The target was coenzyme F420-0:L-glutamate ligase / F420-1:L-glutamate ligase / nitroreductase family protein Rcas_3978.

Target sequence: MLVIAHKAISKAEGRTVRLSDVTAGERARALAAEHGRDPRHVEVVLRESAELVRAERGILICRTHHGLVCANAGVDASNAAADDELVMLPVDPDRSARALREHLAAERDVRPAVLVTDTFGRAWRLGQTDVAIGAAGIVPLEDWRGRRDAHGREMRATVVAVADAVAGAADLARSKDAGEPAVLVRGLGHHVSEADGPGAAALRRPLDEDLFG

Starting minibinder sequence: GSEISFPVTLRDGSVVQVTVRSFSEDDADSDIDIPADSDDDDDDDEVVIAVLRLLSRLFGAVKERYGQ

This is the structural model for those sequences.
Amino acid sequence: MLVIAHKAISKAEGRTVRLSDVTAGERARALAAEHGRDPRHVEVVLRESAELVRAERGILICRTHHGLVCANAGVDASNAAADDELVMLPVDPDRSARALREHLAAERDVRPAVLVTDTFGRAWRLGQTDVAIGAAGIVPLEDWRGRRDAHGREMRATVVAVADAVAGAADLARSKDAGEPAVLVRGLGHHVSEADGPGAAALRRPLDEDLFG
Amino acid sequence: GSEISFPVTLRDGSVVQVTVRSFSEDDADSDIDIPADSDDDDDDDEVVIAVLRLLSRLFGAVKERYGQ
């Protein structure tokens, strides 16, 4: 499996913007003033958001147009290097994963599973972890429902987020300050499929089933 | 990059080595080849380096087109 941090893909797809090219609207300026933020950065966050879920203590939690709920709608200013550049999420991370897999099949006659990842905070827990925001060549959920546990009891609720588990494992091999966008995972071939599969979109809970907001 | 490796016993009783290895952007930009310490691992490593080089070239083309 090949695990790629979204920034490498976002940059290759032109998903960057210079702050000097951003004119902040009134909503962005009001939020920025209230939360002690750069209004141009907030403007880009709002453009990448379908919804502002919560704004508190300088933190904007947004629902992206993909349906991802995360800080700043996944817009990242860190290490944009030098100079006022923001990196946005890929427009369609599942398509990005499929495109890379197709390229490798055509150019190198290999079809690894491809995960596109981003780093998220988690409700009620400290710390960030990588999650799959795009996937190809993996079934991202493994359904154990109807199987028996170690005591012979039927499992009725067990569905494993395999793609997110792989993203987290990949992050154990990275140093966050070393510029390591790519991780190779071997020995999990039993999770790899020939079909591109449903993508990381399958990990997203429908809005009408969301218990937390 | 670093590497984490551990054995997993599959349902058929076979043992596979699960390996997690990171690659840096410097690997794509270097003229220095990655040392070949294992024949099987070299093919997979070359795939990862090719991906990093592709993404780096695409980003470079974006920067040139828009004067970045």
């Amino acid at each position: 499996m090949l695990v790629i941090a979204h920034k490498a893909i976002s940059k290759a797809e032109g998903r960057t913007v210079r702050l000097s090219d951003v004119t902040a609207g009134e909503r962005a300026r009001a939020l920025a003033a209230e939360h002690g933020r750069d209004p141009r950065h907030v403007e880009v966050v709002l453009r990448e958001s379908a919804e502002l879920v919560r704004a508190e203590r300088g933190i904007l939690i947004c629902r992206t147009h993909h349906g991802l709920v995360c800080a700043n709608a996944g817009v990242d200013a860190s290490n944009a290097a030098a100079d006022d550049e923001l990196v946005m999420l890929p427009v369609d991370p599942d398509r990005s994963a499929r495109a890379l897999r197709e390229h490798l099949a055509a150019e190198r006659d290999v079809r690894p599973a491809v995960l596109v990842t981003d780093t998220f905070g988690r409700a009620w827990r400290l710390g960030q972890t990588d999650v799959a925001i795009g996937a190809a060549g993996i079934v991202p959920l493994e359904d154990w429902r109807g199987r028996r546990d170690a005591h012979g009891r039927e499992m009725r609720a067990t569905v494993v987020a395999v793609a997110d588990a792989v993203a987290g494992a990949a992050d154990l091999a990275r140093s966050k300050d070393a510029g390591e966008p790519a991780v190779l995972v071997r020995g999990l071939g039993h999770h790899v499929s020939e079909a591109d599969g449903p993508g990381a979109a399958a990990l997203r809970r429908p809005l009408d089933e969301d218990l937390f907001g | 990059g670093s590497e984490i490796s551990f054995p997993v016993t599959l349902r058929d009783g076979s043992v596979v080595q699960v390996t997690v290895r990171s690659f840096s952007e410097d690997d794509a930009d270097s003229d220095i080849d990655i040392p070949a310490d294992s024949d099987d691992d070299d093919d997979d490593d070359e795939v990862v380096i090719a991906v990093l080089r592709l993404l780096s070239r695409l980003f470079g083309a974006v920067k040139e087109r828009y004067g970045q």

All structures and binding effects described here, however plausible, were computed rather than measured.

## Candidate 1

The binder received histidine in place of Phe23 and lysine in place of Leu58. Phe23 had hydrogen-bonded through its backbone to target Ala182 and packed against target Leu184, while helical Leu58 met target Ala12. The candidate ranked lower than the starting design. No reliable pose emerged, possibly because histidine suited the nonpolar Leu184 less well.

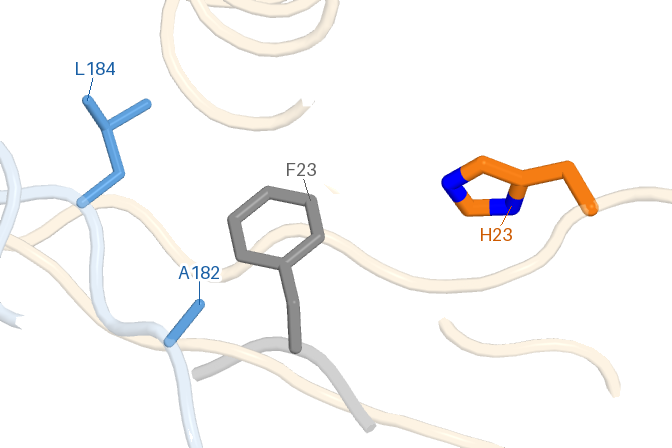
Histidine (orange) in place of Phe23 (gray), overlaid on the earlier pose, with target Ala182 and Leu184 (blue). In every panel, a dashed line is a polar contact in that particular model; some don't hold up in repeat predictions, and the text doesn't count them.

## Candidate 2

This candidate carried leucine in place of Ile4, isoleucine in place of Phe23, lysine in place of Leu54 and valine in place of Leu55. The originals had touched, respectively, target Leu172, Ala182/Leu184, His103 and Ala8/Ile9. Predicted affinity decreased. The binding geometry was uncertain, although the smaller side chains at 23 and 55 may have left hydrophobic gaps.

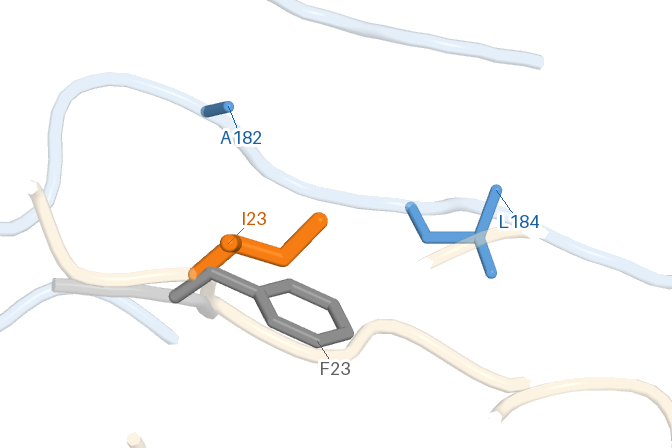
Isoleucine in place of Phe23, near target Ala182 and Leu184.

## Candidate 3

Proline was introduced in place of Arg11, a loop residue near the like-charged target Arg147, and glutamate in place of Ala50, which rested against target Arg108. The modelled interface improved, and this became the parent sequence. Pro11 made no stable contact, whereas Glu50 formed a salt bridge with target Arg108, hydrogen-bonded to His103 and packed against Leu104. Both relief of repulsion and the added charge pair could have contributed.

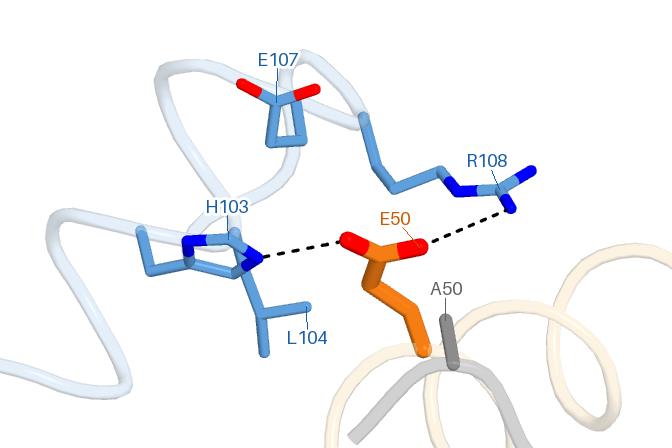
Glutamate in place of Ala50, with target His103, Leu104 and Arg108.

## Candidate 4

The substitutions were glutamine in place of Glu3, glycine in place of Arg21, aspartate in place of Glu25 and glutamate in place of Asp45. Glu3 had no steady partner. Arg21 and Glu25 had made backbone hydrogen bonds to target Leu184 and Gly179, and Asp45 a salt bridge to target Arg186. The candidate scored far below the parent sequence. It could not be placed reliably; flexible glycine may have destabilized the binder strand that paired with the target.

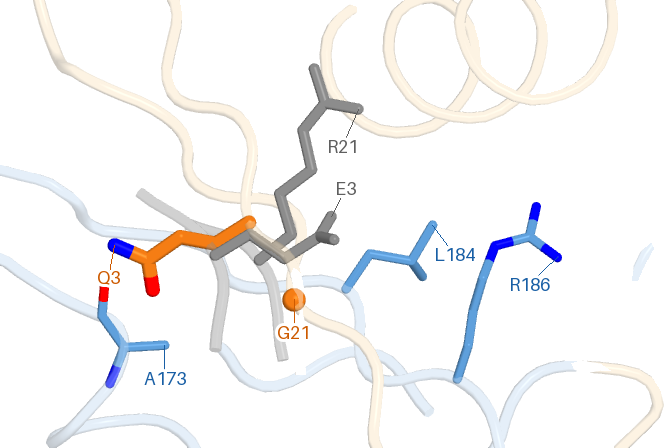
Glycine in place of Arg21 and glutamine in place of Glu3, near target Ala173, Leu184 and Arg186.

## Candidate 5

Here the binder had glutamate in place of Arg21, leucine in place of Phe23, glutamine in place of Ser24 and tyrosine in place of Leu55. Arg21 and Phe23 had paired with the target strand, Ser24 had grazed the target's Gly179–Pro181 loop, and Leu55 had contacted target Ala8, Ile9 and Ala12. Predicted affinity decreased sharply. Without a dependable pose, crowding by tyrosine and disturbance of the strand both remained possible causes.

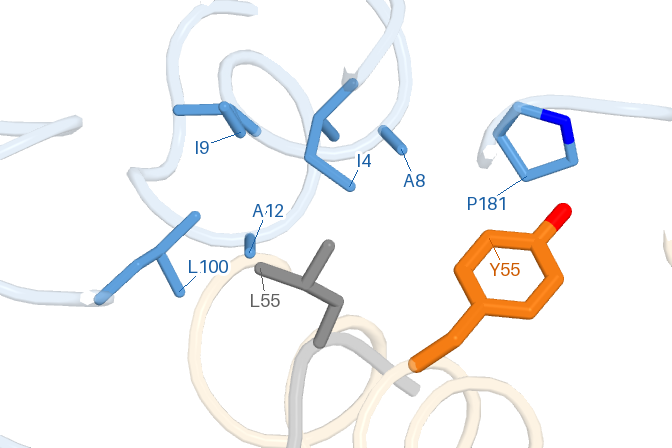
Tyrosine in place of Leu55, overlaid on the earlier pose, with target Ala8, Ile9 and Ala12.

## Candidate 6

Arginine in place of Ser14, lysine in place of Arg21 and arginine in place of Lys63 were tested together. Only Arg21 had engaged the target consistently, through its backbone bond to Leu184. This candidate ranked higher and became the parent sequence. Lys21 kept that bond, Arg14 remained free, and Arg63 formed a salt bridge with target Asp83. This pairing may have helped, as may a new hydrogen bond from binder Gly1 to target Glu180.

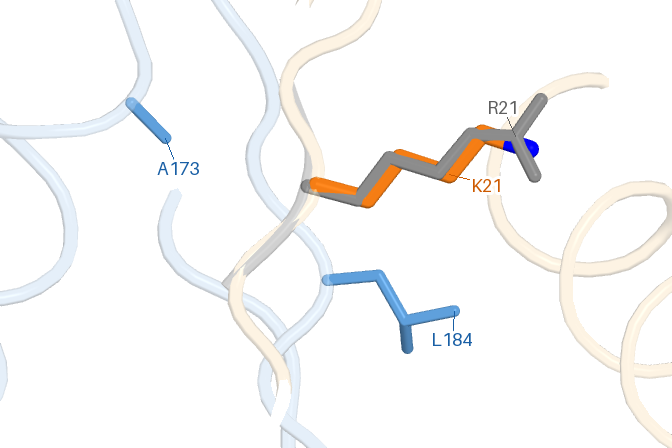
Lysine in place of Arg21, beside target Ala173 and Leu184.

## Candidate 7

The binder's second helix received alanine in place of Val51, which packed against target Leu100 and Leu104, and methionine in place of Leu58, which touched target Ala12. The ranking was essentially unchanged, and the parent sequence was kept. Ala51 retained only Leu100, and Met58 still met Ala12. Renewed contact between binder Val48 and target Leu2 may have offset the lost packing.

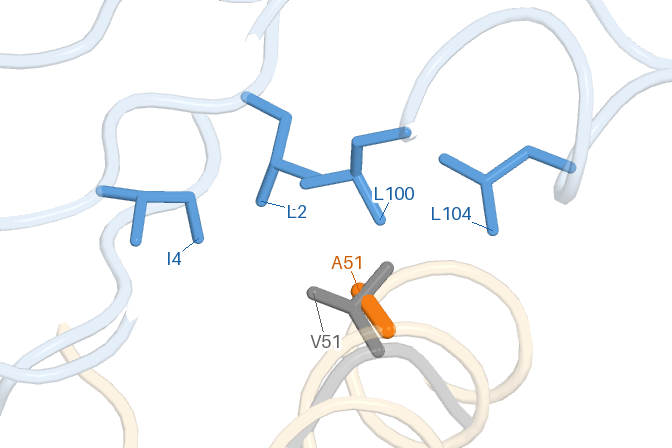
Alanine in place of Val51, with target Leu2, Leu100 and Leu104.

## Candidate 8

Arginine in place of Gln17 was combined with glutamate in place of Leu52. Gln17 had only brushed target Arg186 and Gly187, while Leu52 had packed against target Ala182. The modelled interface deteriorated severely. No pose was trustworthy, but a carboxylate in a nonpolar contact would be costly, and Arg17 might also have repelled target Arg186.

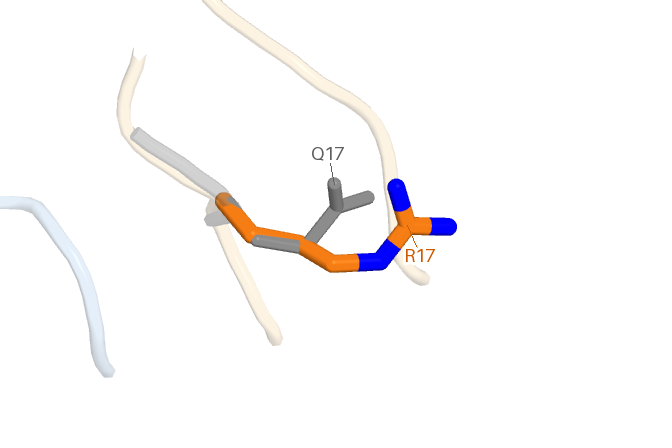
Arginine in place of Gln17, with no target residue close enough to be drawn.

## Candidate 9

The candidate had glutamate in place of Ser24, at the fringe of the target's Ala178–Pro181 loop, and aspartate in place of Leu58, next to target Ala12. It scored level with the parent sequence, which was retained. Glu24 approached the like-charged target Glu180, and Asp58 made no lasting contact. Binder Phe59 shifted onto target Ala12, Glu13 and Ser96, perhaps compensating and suggesting that Leu58 was dispensable.

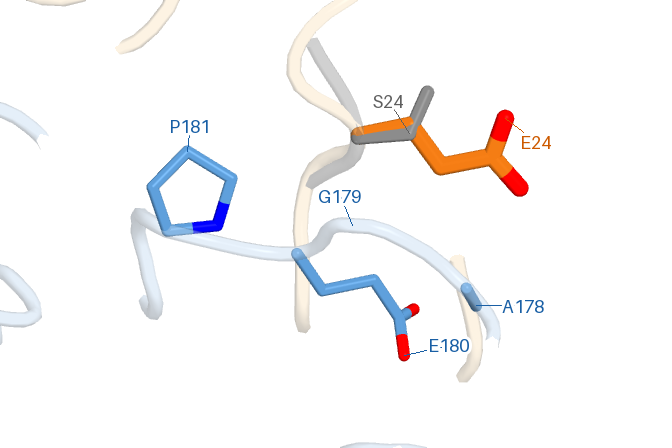
Glutamate in place of Ser24, beside target Ala178, Gly179, Glu180 and Pro181.

## Candidate 10

This set comprised asparagine in place of Gln17, asparagine in place of Ser22, aspartate in place of Glu46 and threonine in place of Leu55. Gln17 was peripheral, but Ser22 had hydrogen-bonded to target Ala173 and Glu180, Glu46 had paired with target Arg108, and Leu55 had covered target Ala8, Ile9 and Ala12. The candidate ranked far lower. Its placement was unresolved; asparagine may have overfilled the serine site, and threonine offered less hydrophobic surface.

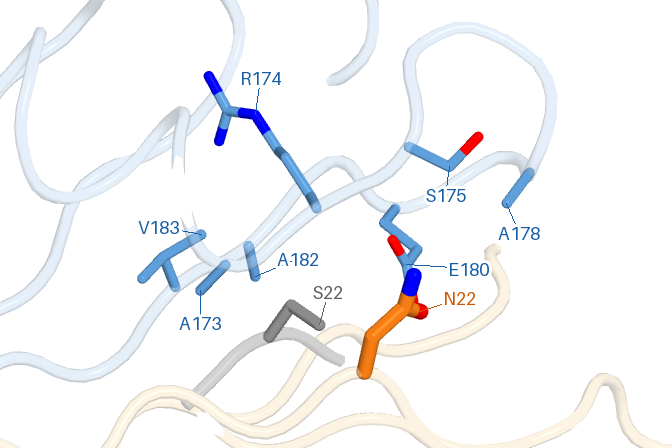
Asparagine in place of Ser22, overlaid on the earlier pose, with target Ala173, Arg174 and Glu180.

## Candidate 11

Valine in place of Glu3 and phenylalanine in place of Val16 altered the binder's strands. Glu3 had lacked a steady contact, and Val16 had just reached target Gly187. Predicted affinity decreased. Val3 stayed unengaged and Phe16 packed against target His190, while binder Ser2 lost its hydrogen bond to target Ala173. These mixed changes did not clearly explain the decline.

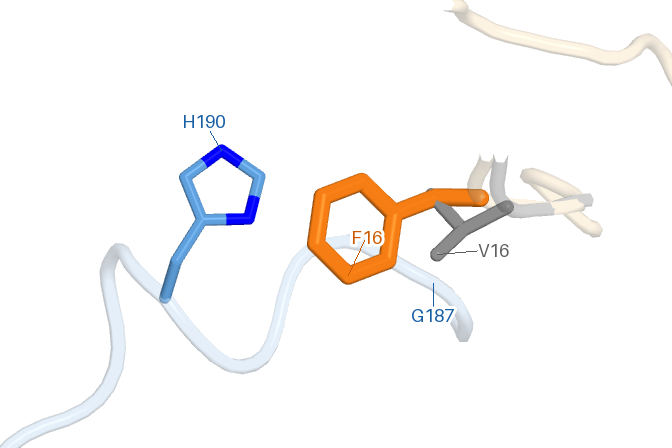
Phenylalanine in place of Val16, with target Gly187 and His190.

## Candidate 12

Leucine in place of Val20 was paired with arginine in place of Phe59. Val20 had faced target Ala170, Ala173 and Val185, and Phe59 had lain against target Lys11. The candidate scored above the parent sequence and replaced it. Leu20 contacted target Ala169 and Val185, while Arg59 kept the Lys11 contact. Leucine may have filled the hydrophobic patch better, although its effect was not isolated.

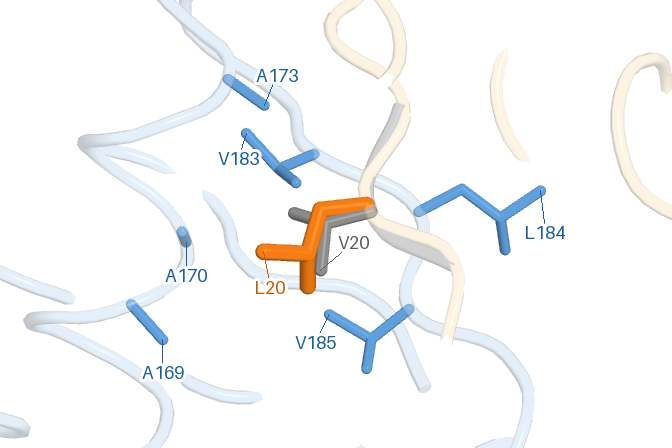
Leucine in place of Val20, among target Ala169, Ala170, Ala173 and Val185.

## Candidate 13

The binder carried glutamine in place of Val18, aspartate in place of Lys21 and phenylalanine in place of Val51. These had contacted, respectively, target Gly187/Leu188, the Leu184 backbone and Leu100/Leu104. A large decrease in predicted affinity followed. The model settled on no credible pose. Aspartate is a poor strand former, glutamine added polarity, and phenylalanine may have been too bulky.

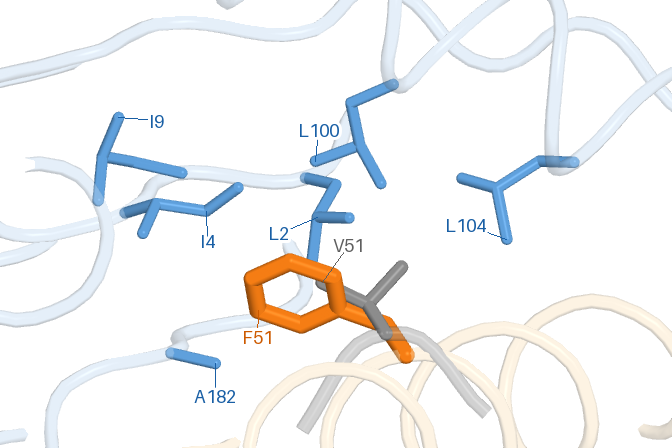
Phenylalanine in place of Val51, with target Leu2, Leu100 and Leu104.

## Candidate 14

Serine was placed in the binder in place of Leu20, which packed against target Ala169 and Val185, with arginine in place of Lys21, the backbone partner of target Leu184. The modelled interface deteriorated. Arg21 preserved the pairing, and Ser20 hydrogen-bonded to the Ala169 backbone. Since arginine had served at 21 before, lost hydrophobic packing at 20 was the likelier cause.

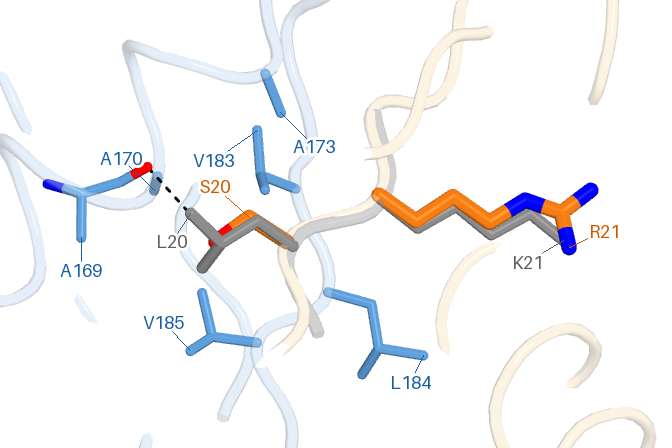
Serine in place of Leu20 and arginine in place of Lys21, with target Ala169, Leu184 and Val185.

## Candidate 15

Arginine in place of Lys21 was tested with alanine in place of Ser22 and proline in place of Ser24. Lys21 had paired with target Leu184, Ser22 had hydrogen-bonded to target Ala173 and Glu180, and Ser24 had skimmed the neighbouring loop. Predicted affinity held steady, so the parent sequence stayed. Arg21 and Pro24 behaved like their predecessors. Ala22 lost the hydrogen bonds but still packed against target Ala173, Arg174 and Glu180, suggesting that small size mattered more than the hydroxyl.

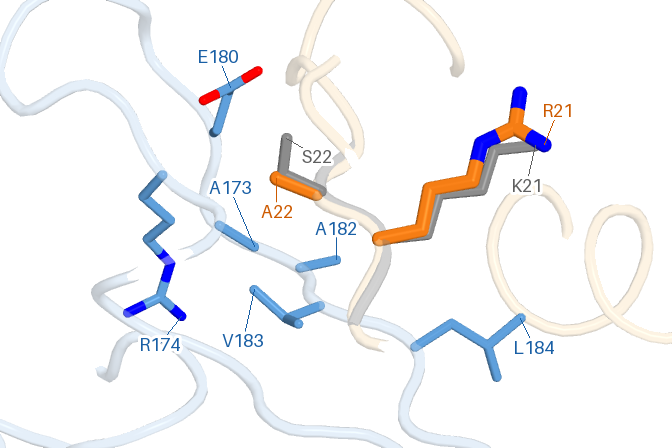
Alanine in place of Ser22 and arginine in place of Lys21, with target Ala173, Glu180 and Leu184.

## Candidate 16

The substitutions were valine in place of Ile4, methionine in place of Phe23, leucine in place of Glu25 and tyrosine in place of Leu52. The originals had met, respectively, target Leu172/Ala173, Ala182/Leu184, Gly179/Pro181 and Ala182. The candidate ranked lower. Leu25 kept its contacts, and Tyr52 added target Pro181 and a hydrogen bond to Ala182. However, Val4 and Met23 scarcely reached the target, and the loss of their packing and of the backbone bond at 23 probably outweighed those gains.

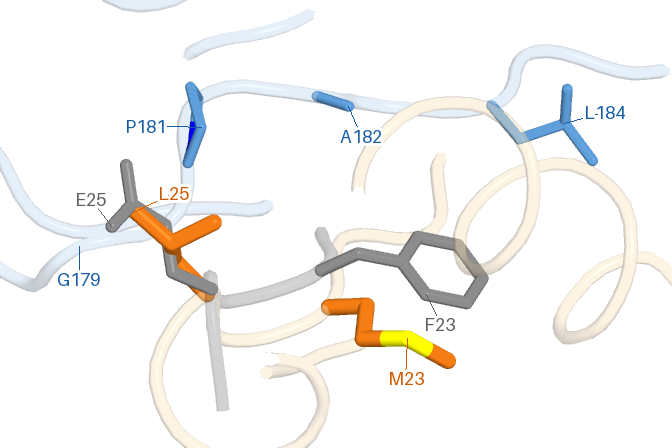
Methionine in place of Phe23 and leucine in place of Glu25, with target Gly179, Pro181, Ala182 and Leu184.

## Candidate 17

This candidate had glutamate in place of Leu10, Asp41 and Asp42, and isoleucine in place of Asp45. Leu10 had packed against target His190, Asp41 and Asp45 had bonded to target Arg186, and Asp42 had been free. Predicted affinity increased, making this the parent sequence. Glu41 lay against target Arg186, Glu42 stayed free, and Ile45 grazed target Leu184. Glu10 hydrogen-bonded to target His190 and His191 despite the nearby acidic Glu142, while binder Pro11 settled onto target Trp144, Met155 and Thr158. This newly anchored loop plausibly explained the gain.

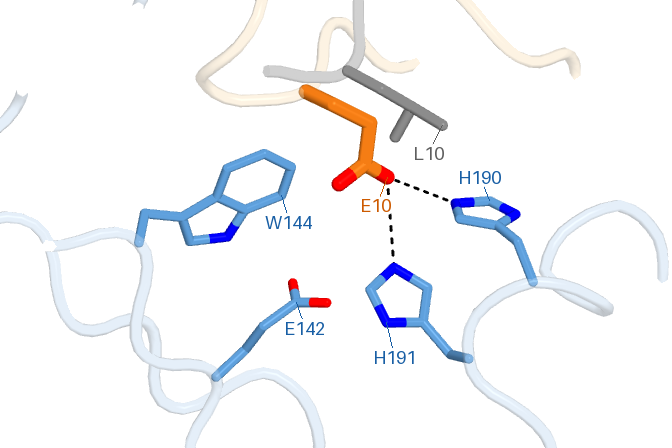
Glutamate in place of Leu10, with the earlier binder overlaid on the new pose, near target Glu142, His190 and His191.

## Candidate 18

The binder received tyrosine in place of Asp12 and Glu41, lysine in place of Val51 and methionine in place of Gly67. The originals had touched, respectively, target Trp144, Arg186, Leu100/Leu104 and, marginally, Arg18. The candidate scored far below the parent sequence. No convincing pose was obtained; burying lysine among the target's leucines was one likely liability.

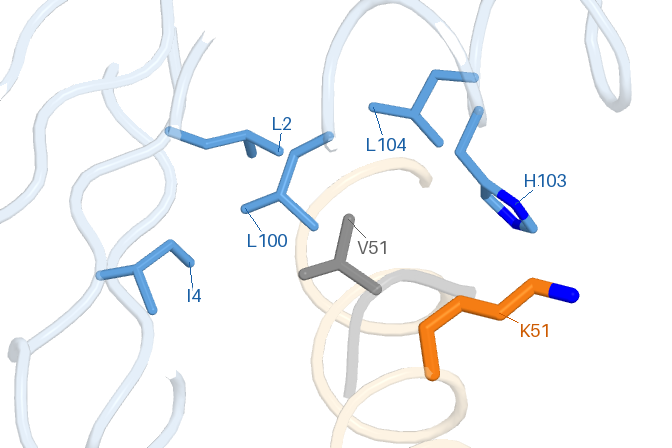
Lysine in place of Val51, overlaid on the earlier pose, with target Leu100, His103 and Leu104.

## Final design and target preferences

Candidate 17 was the best overall, retaining the substitutions from candidates 3, 6 and 12. It ranked far higher than the starting design, with a confidently modelled interface.

Final sequence: GSEISFPVTEPDGRVVQVTLKSFSEDDADSDIDIPADSDDEEDDIEVVIEVLRLLSRLRGAVRERYGQ

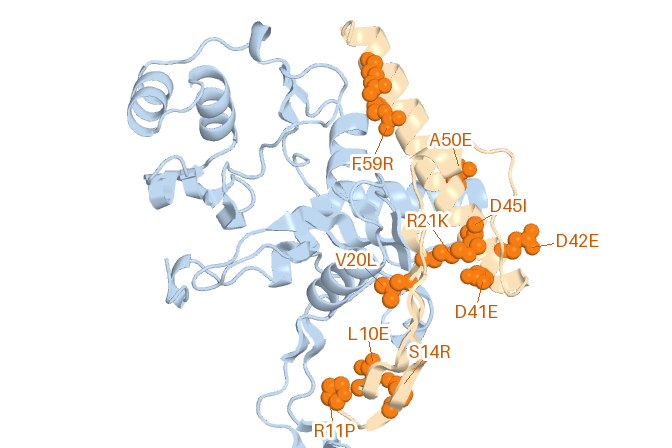
The final complex, with the target pale blue, the binder pale orange and side chains that differ from the start shown as orange spheres.

The predictions favored a binder strand paired through residues 19, 21 and 23 with target Arg186, Leu184 and Ala182. That strand did best with hydrophobic leucine at 20, lysine or arginine at 21, a small residue at 22 and phenylalanine at 23. Alongside it, the binder's second helix presented aliphatic residues at 47, 48, 51, 52 and 55 to a nonpolar target surface including Leu2, Ile9, Leu100, Leu104 and Ala182. Position 58 was permissive.

At the rim, the models favored acidic residues at 44, facing target Arg186, and at 46 and 50, facing target Arg108. Binder Glu10 suited target His190 and His191, and Pro11 suited the patch around Trp144.

Although combined substitutions left individual effects uncertain, the predictions argued against glycine or acids at 21, serine at 20, bulky residues at 51, charge at 51 or 52, and replacement of Phe23 or Leu55.